Mutating a nanobody against a Parcubacteria cupin

The target is a cupin type-2 domain-containing protein from the Parcubacteria group.

Target sequence: MKYFRANQHDVIDNINFRNVVYTAKHIQIVFMSVPAGEEIGEEVHDKHDQTFVIVAGEAKVIIGAEKIPVHPGDLIVIPVGVYHNVKSLGPHDLKMYSFCSPPHHPPKTIHPTRESAVSFQEH

Starting nanobody, numbered sequentially: QVQLQESGGGLVQAGGSLRLSCVASGRTVSDYPNVWFRQAPGKERKFVAAIRGGGTYYAESVKGRFTISRDNAKNTVHLQMNSLKPEDTAVYYCHSYDIDDDDDYWGKGTQVTVSS

Co-folded model of the target and the binder:
Amino acid sequence: MKYFRANQHDVIDNINFRNVVYTAKHIQIVFMSVPAGEEIGEEVHDKHDQTFVIVAGEAKVIIGAEKIPVHPGDLIVIPVGVYHNVKSLGPHDLKMYSFCSPPHHPPKTIHPTRESAVSFQEH
Amino acid sequence: QVQLQESGGGLVQAGGSLRLSCVASGRTVSDYPNVWFRQAPGKERKFVAAIRGGGTYYAESVKGRFTISRDNAKNTVHLQMNSLKPEDTAVYYCHSYDIDDDDDYWGKGTQVTVSS
């Protein structure tokens, strides 16, 4: 079986809005880059918990009815069924990685922009 | 300055329908996220449905039964609730926010009671 290894500089160097870099049986790892002033978009997941770790940039997170500022080094778990969004505040792009537990996206999915990710979800 | 007013709650038998409305003033509903939450006695507030732009989002427990929509001419958000179940019994709150600021806006809530 293959293992996966990455460094936080790999997260910083990722330019894709969503980049599914590894899919195992119970966990999926996604690198994300959100341009300053942009958002991931409102989501609620019915089948997985989502953990994300902020590596660079500043963001505000909607979690249920709360708004929470997040900073590099923060780890946040969004349990299944929780309404959420993440906004990149700038001036630098938000760089983060996330775990979907269990996997959610098709393996090796790449969405270069939020627009491409939104168009995929609407279908 | 922003005010939200819910209406349309009441008592209904299981399998019945209700339509909730949230009228906004001081804010244009089409420009911001609008969210319905509900709170059963002794429970935390839980997400029900949201609308922003052309996108709609639903809690899994209400998918296929509830529909969120917007009437821009009346500056109103609706929640059509069909196939109601006793577990839908709660106070329903209309909520609007701007992720860029600290202010949240909430209505006073409307009671929905579903009898078996």

All structures and binding changes here come from a prediction model's assessment of each variant, with nothing measured.

Q: Nanobody P33, in CDR1, only grazes target E42 and Y83. What does P33→A do?

A: It is predicted to improve binding and is kept. Alanine still brushes target Y83, while nanobody I99 gains packing against target N85. Removing the rigid proline may let the loops settle differently.

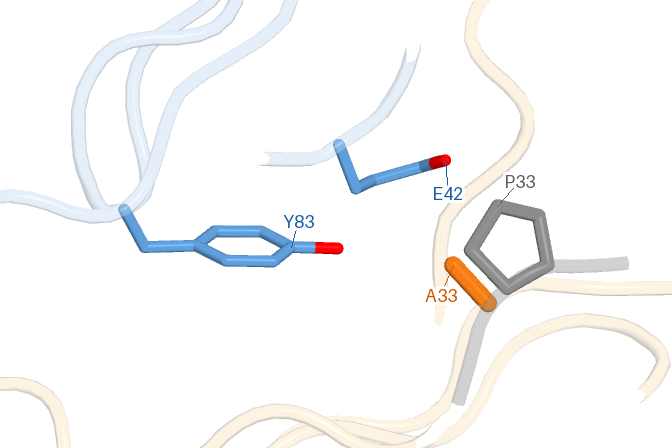
P33→A near target E42 and Y83, with the old side chain gray, the new one orange and target residues blue. Dashes in these pictures mark polar contacts in a single prediction; the text follows the consensus of the predictions, so the two can differ.

Q: What about V35→M, R52→H and Y57→Q together? V35 rests on target Y83. In CDR2, R52 forms salt bridges with target E39 and E42, and Y57 lies against target E42 and Y83.

A: Expect a much weaker binder than the best design so far, with no reliable docking. Histidine is mostly uncharged, so lost salt bridges are a plausible cause, though all three mutations could contribute.

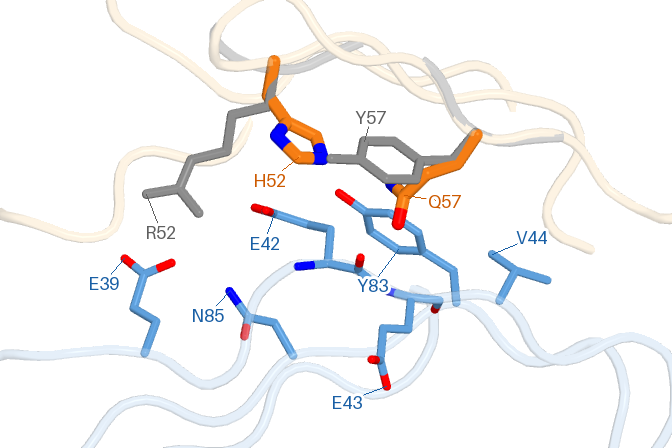
Y57→Q and R52→H near target E39, E42 and Y83, overlaid on the earlier pose.

Q: How does Y57→R fare alongside D101→A and D104→Q in CDR3? Y57 contacts target E42 and Y83, D101 makes a backbone hydrogen bond to target K67, and D104 skims target A65 and K67.

A: The trio is predicted to destabilize the complex greatly, leaving the pose uncertain. Losing either the aromatic ring or negative charge near the target's lysine could be responsible.

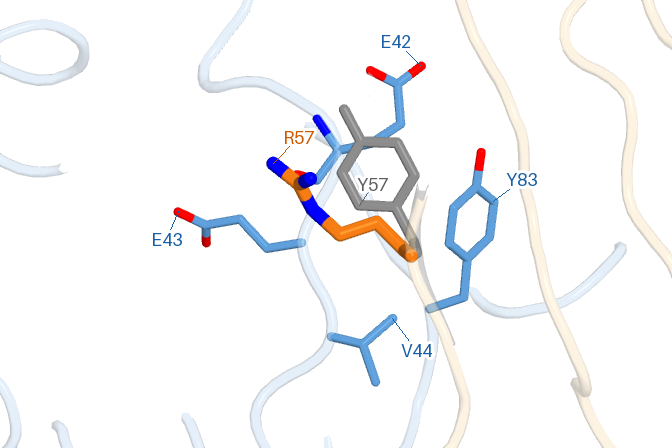
Y57→R near target E42 and Y83, overlaid on the earlier pose.

Q: V35 meets target Y83, R52 pairs with target E39 and E42, and Y58 grazes target V44. What follows from V35→F, R52→L and Y58→M?

A: Predicted binding is severely impaired, and no dependable pose emerges. Leucine cannot form salt bridges, and phenylalanine may crowd target Y83.

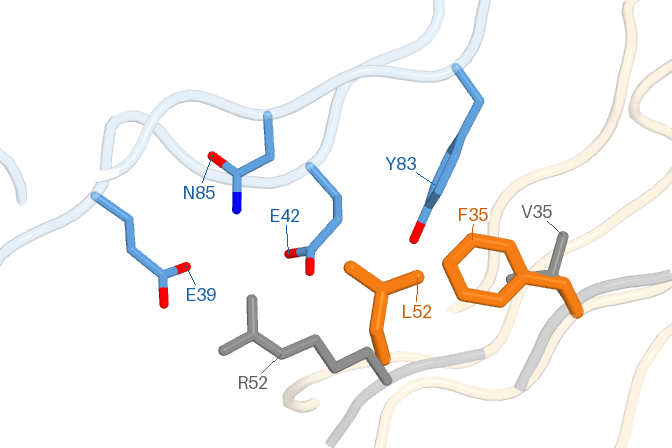
R52→L and V35→F near target E39, E42 and Y83, overlaid on the earlier pose.

Q: What happens with R52→Y, Y57→N and Y97→L? R52 and Y57 both contact target E42. Y97, in CDR3, sits against target I62, K67 and Y83 and hydrogen-bonds to Y83.

A: This variant is expected to be a far weaker binder and cannot be placed confidently. It gives up a positive charge and two contacting rings at once, so the cause is unresolved.

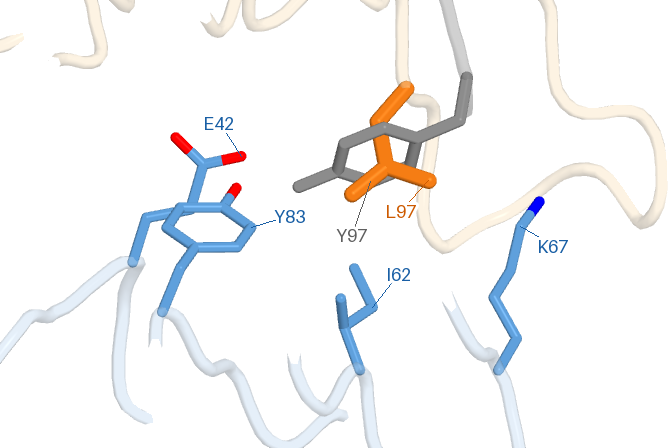
Y97→L beside target E42, I62, K67 and Y83.

Q: Suppose A33→P restores the proline, together with R52→S and Y97→W? A33 brushes target Y83, Y97 hydrogen-bonds to it, and R52 pairs with target E39 and E42.

A: The model predicts a strongly destabilized complex with no clear arrangement. Serine is short and neutral, and tryptophan may be too bulky for the tyrosine's place.

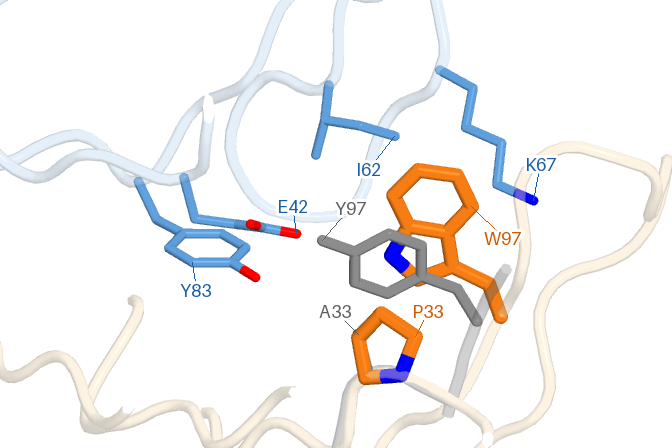
Y97→W and A33→P near target E42, I62, K67 and Y83, overlaid on the earlier pose.

Q: D101 hydrogen-bonds to target K67 through the backbone. Does D101→E matter?

A: Predicted binding is essentially unchanged, and the aspartate stays. Glutamate keeps both the bond and the charge, which probably explains the tolerance.

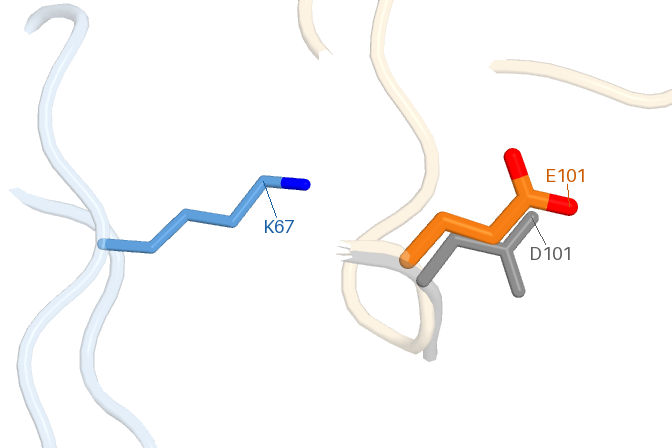
D101→E beside target K67.

Q: What do Y57→F, Y58→D and D103→S do? Y57 lies on target E42 and Y83, Y58 skims target V44, and D103 has a backbone hydrogen bond to target K67.

A: They are predicted to impair binding. All those contacts survive, so they do not explain the decline, and no single mutation can be blamed.

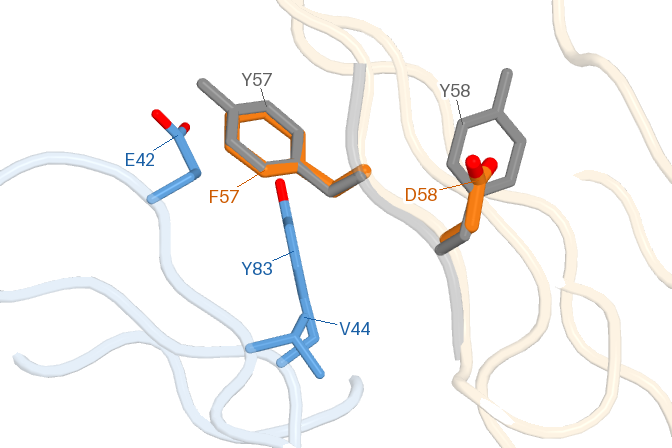
Y57→F and Y58→D near target E42, V44 and Y83.

Q: Y97 touches target I62 and K67 and hydrogen-bonds to target Y83. What if Y97→F removes just its hydroxyl?

A: A weaker binder is expected. The ring still meets target I62 and Y83, but its hydrogen bond and K67 contact disappear, as does nanobody D98's backbone bond to K67. The hydroxyl seems to help position this stretch of CDR3.

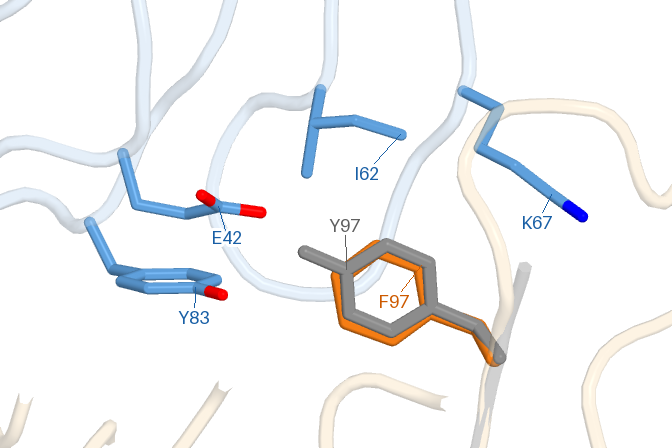
Y97→F beside target E42, I62, K67 and Y83.

Q: And Y97→L with D98→M and D104→E? Y97 engages target I62, K67 and Y83, D98 makes the backbone bond to K67, and D104 lightly touches target A65 and K67.

A: These are predicted to destabilize the complex severely, with no trustworthy pose. Leucine lacks both tyrosine's hydroxyl and its ring, making it a likely contributor.

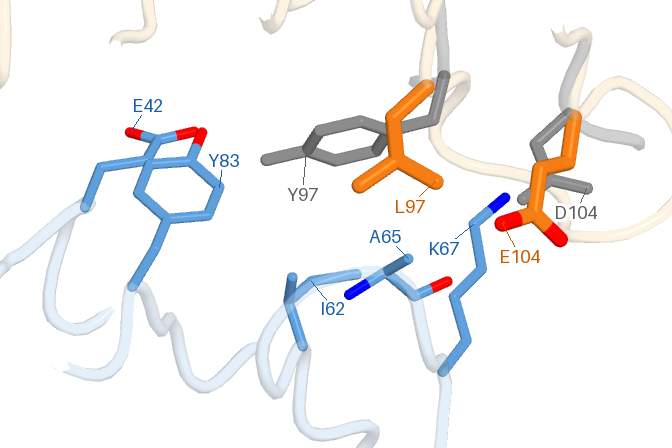
Y97→L and D104→E near target I62, A65, K67 and Y83, overlaid on the earlier pose.

Q: D100 forms a salt bridge with target K87. How does D100→R fare?

A: This mutation alone is predicted to impair binding drastically, and docking becomes uncertain. Reversing the charge probably turns attraction to the lysine into repulsion.

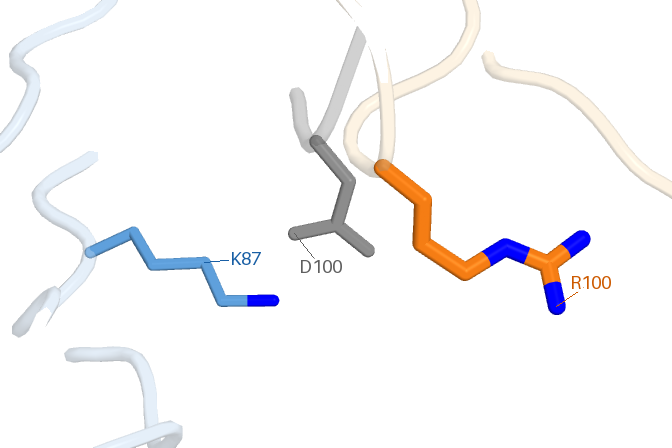
D100→R beside target K87, overlaid on the earlier pose.

Q: What comes of R52→N, Y57→F and I99→L? R52 pairs with target E39 and E42, and Y57 contacts target E42 and Y83. I99 nestles against target I62, N85 and K87, with a backbone bond to target K60.

A: The result is expected to be a much weaker binder, without a convincing pose. Two of the swaps are conservative, so suspicion falls on the charge lost at position 52.

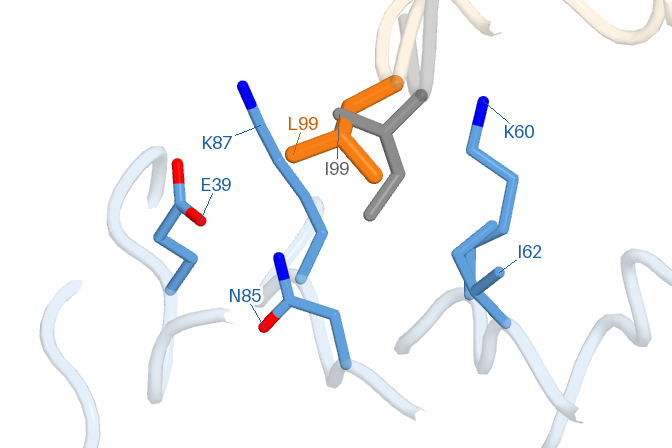
I99→L among target E39, K60, I62, N85 and K87.

Q: A50 rests on target Y83, Y58 grazes target V44, and Y97 hydrogen-bonds to target Y83. What about A50→L, Y58→F and Y97→T?

A: Predicted binding is badly impaired, and the model finds no reliable placement. Threonine's hydroxyl probably cannot reach as far as tyrosine's, while leucine may crowd target Y83.

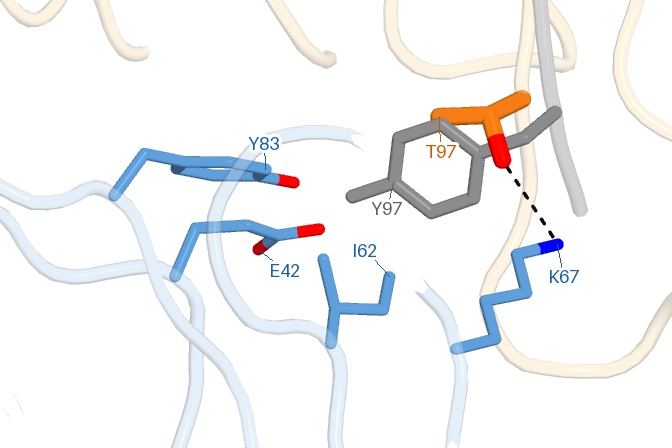
Y97→T beside target E42, I62, K67 and Y83.

Q: What comes of R52→K, Y57→W and I99→L? R52 bridges target E39 and E42, Y57 lies on target E42 and Y83, and I99 meets target K60, I62, N85 and K87.

A: Together they are predicted to stabilize the complex, and all three are carried forward. K52 preserves the salt bridges, W57 adds a hydrogen bond to the backbone of target E42, and L99 extends its packing to target K60 and K67. The credit cannot be divided, but the contrast with the R52→N variant, which also carried L99, supports a need for positive charge at 52.

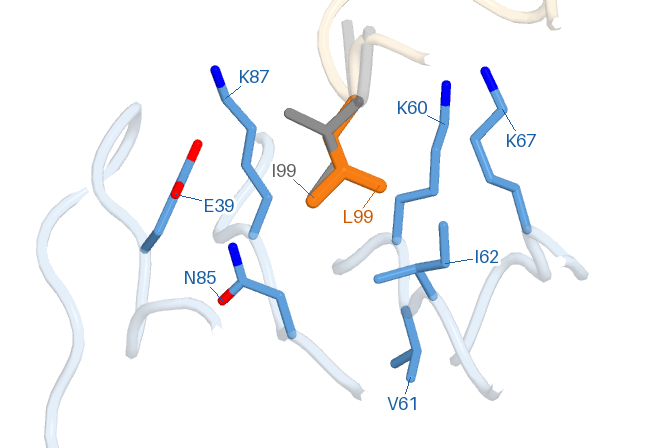
I99→L among target K60, I62, K67, N85 and K87.

Q: L99 now lies against target K60, I62, K67, N85 and K87. What does L99→K do?

A: It is predicted to destabilize the complex sharply, leaving no credible pose. Leucine likely suits target I62 and the hydrocarbon stems of the lysines, whereas another lysine brings like charges together.

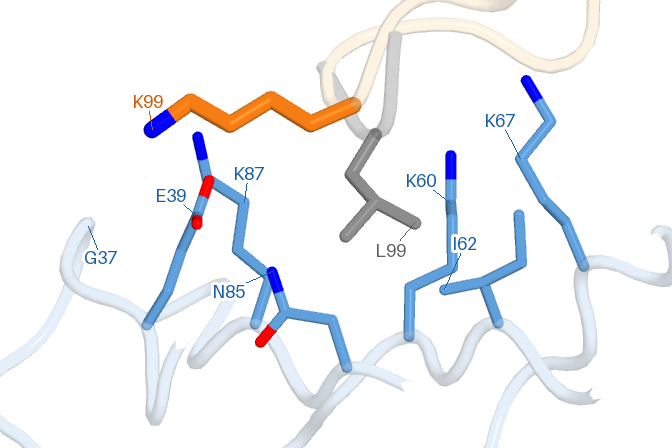
L99→K among target K60, I62, K67 and K87, overlaid on the earlier pose.

Q: D98 reaches target K67 through a backbone hydrogen bond. What is the effect of D98→S?

A: The variant is expected to be a stronger binder and becomes the best design so far. Serine keeps the same bond, so contacts do not account for the gain. It may ease repulsion within the aspartate-rich loop.

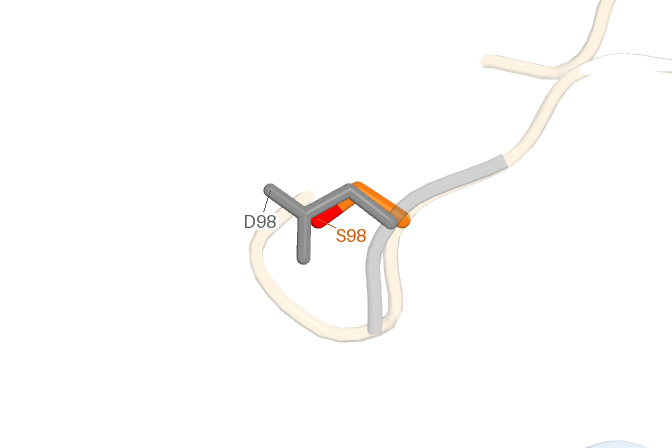
Close-up of D98→S, with no target residue near enough to draw.

Q: D102 forms a salt bridge with target K60. What changes with D102→E?

A: Predicted binding stays about level, and the mutation is not kept. The salt bridge persists, perhaps mattering more than what is lost: W57's packing on target Y83 and the backbone bonds from D101 to target K60 and D103 to target K67.

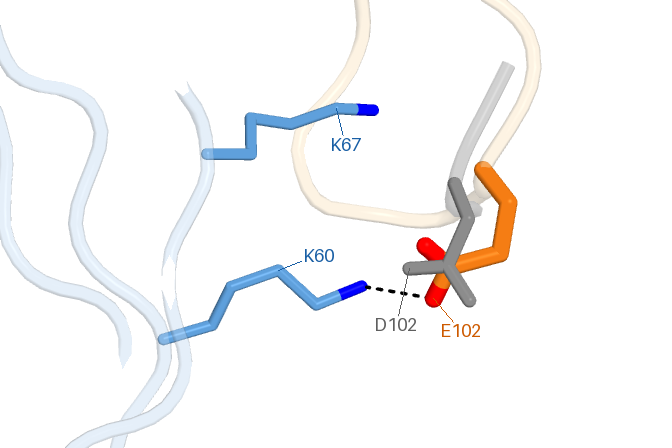
D102→E beside target K60 and K67.

The best design overall carries P33→A, R52→K, Y57→W, D98→S and I99→L. It is expected to be a much stronger binder than the starting nanobody, with moderate confidence in the modelled interface.

Final sequence: QVQLQESGGGLVQAGGSLRLSCVASGRTVSDYANVWFRQAPGKERKFVAAIKGGGTWYAESVKGRFTISRDNAKNTVHLQMNSLKPEDTAVYYCHSYSLDDDDDYWGKGTQVTVSS

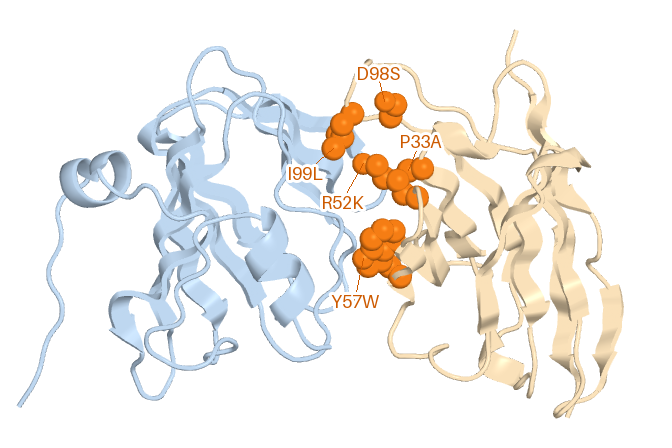
The final complex, target pale blue and nanobody pale orange, with mutated side chains as orange spheres.

For this target, the predictions favor matching two oppositely charged patches. Target E39 and E42 appear to want lysine or arginine at nanobody position 52, with an aromatic residue at 57, although neither position was changed alone. Target K60, K67 and K87 suit acidic residues at 100 to 102, with glutamate tolerated at 101 or 102.

Between the patches, the predictions favor tyrosine at 97, packing on target I62 and Y83 and hydrogen-bonding to E42 and Y83, and a branched hydrophobic residue at 99. Alanine is preferred to proline at 33, and serine to aspartate at 98. Framework residues F37, F47 and W106 add packing around target V44, G64, A65 and Y83, but were never varied. Above all, the predictions argue against positive charge at 99 or 100, neutral residues at 52, and losing the hydroxyl of Y97.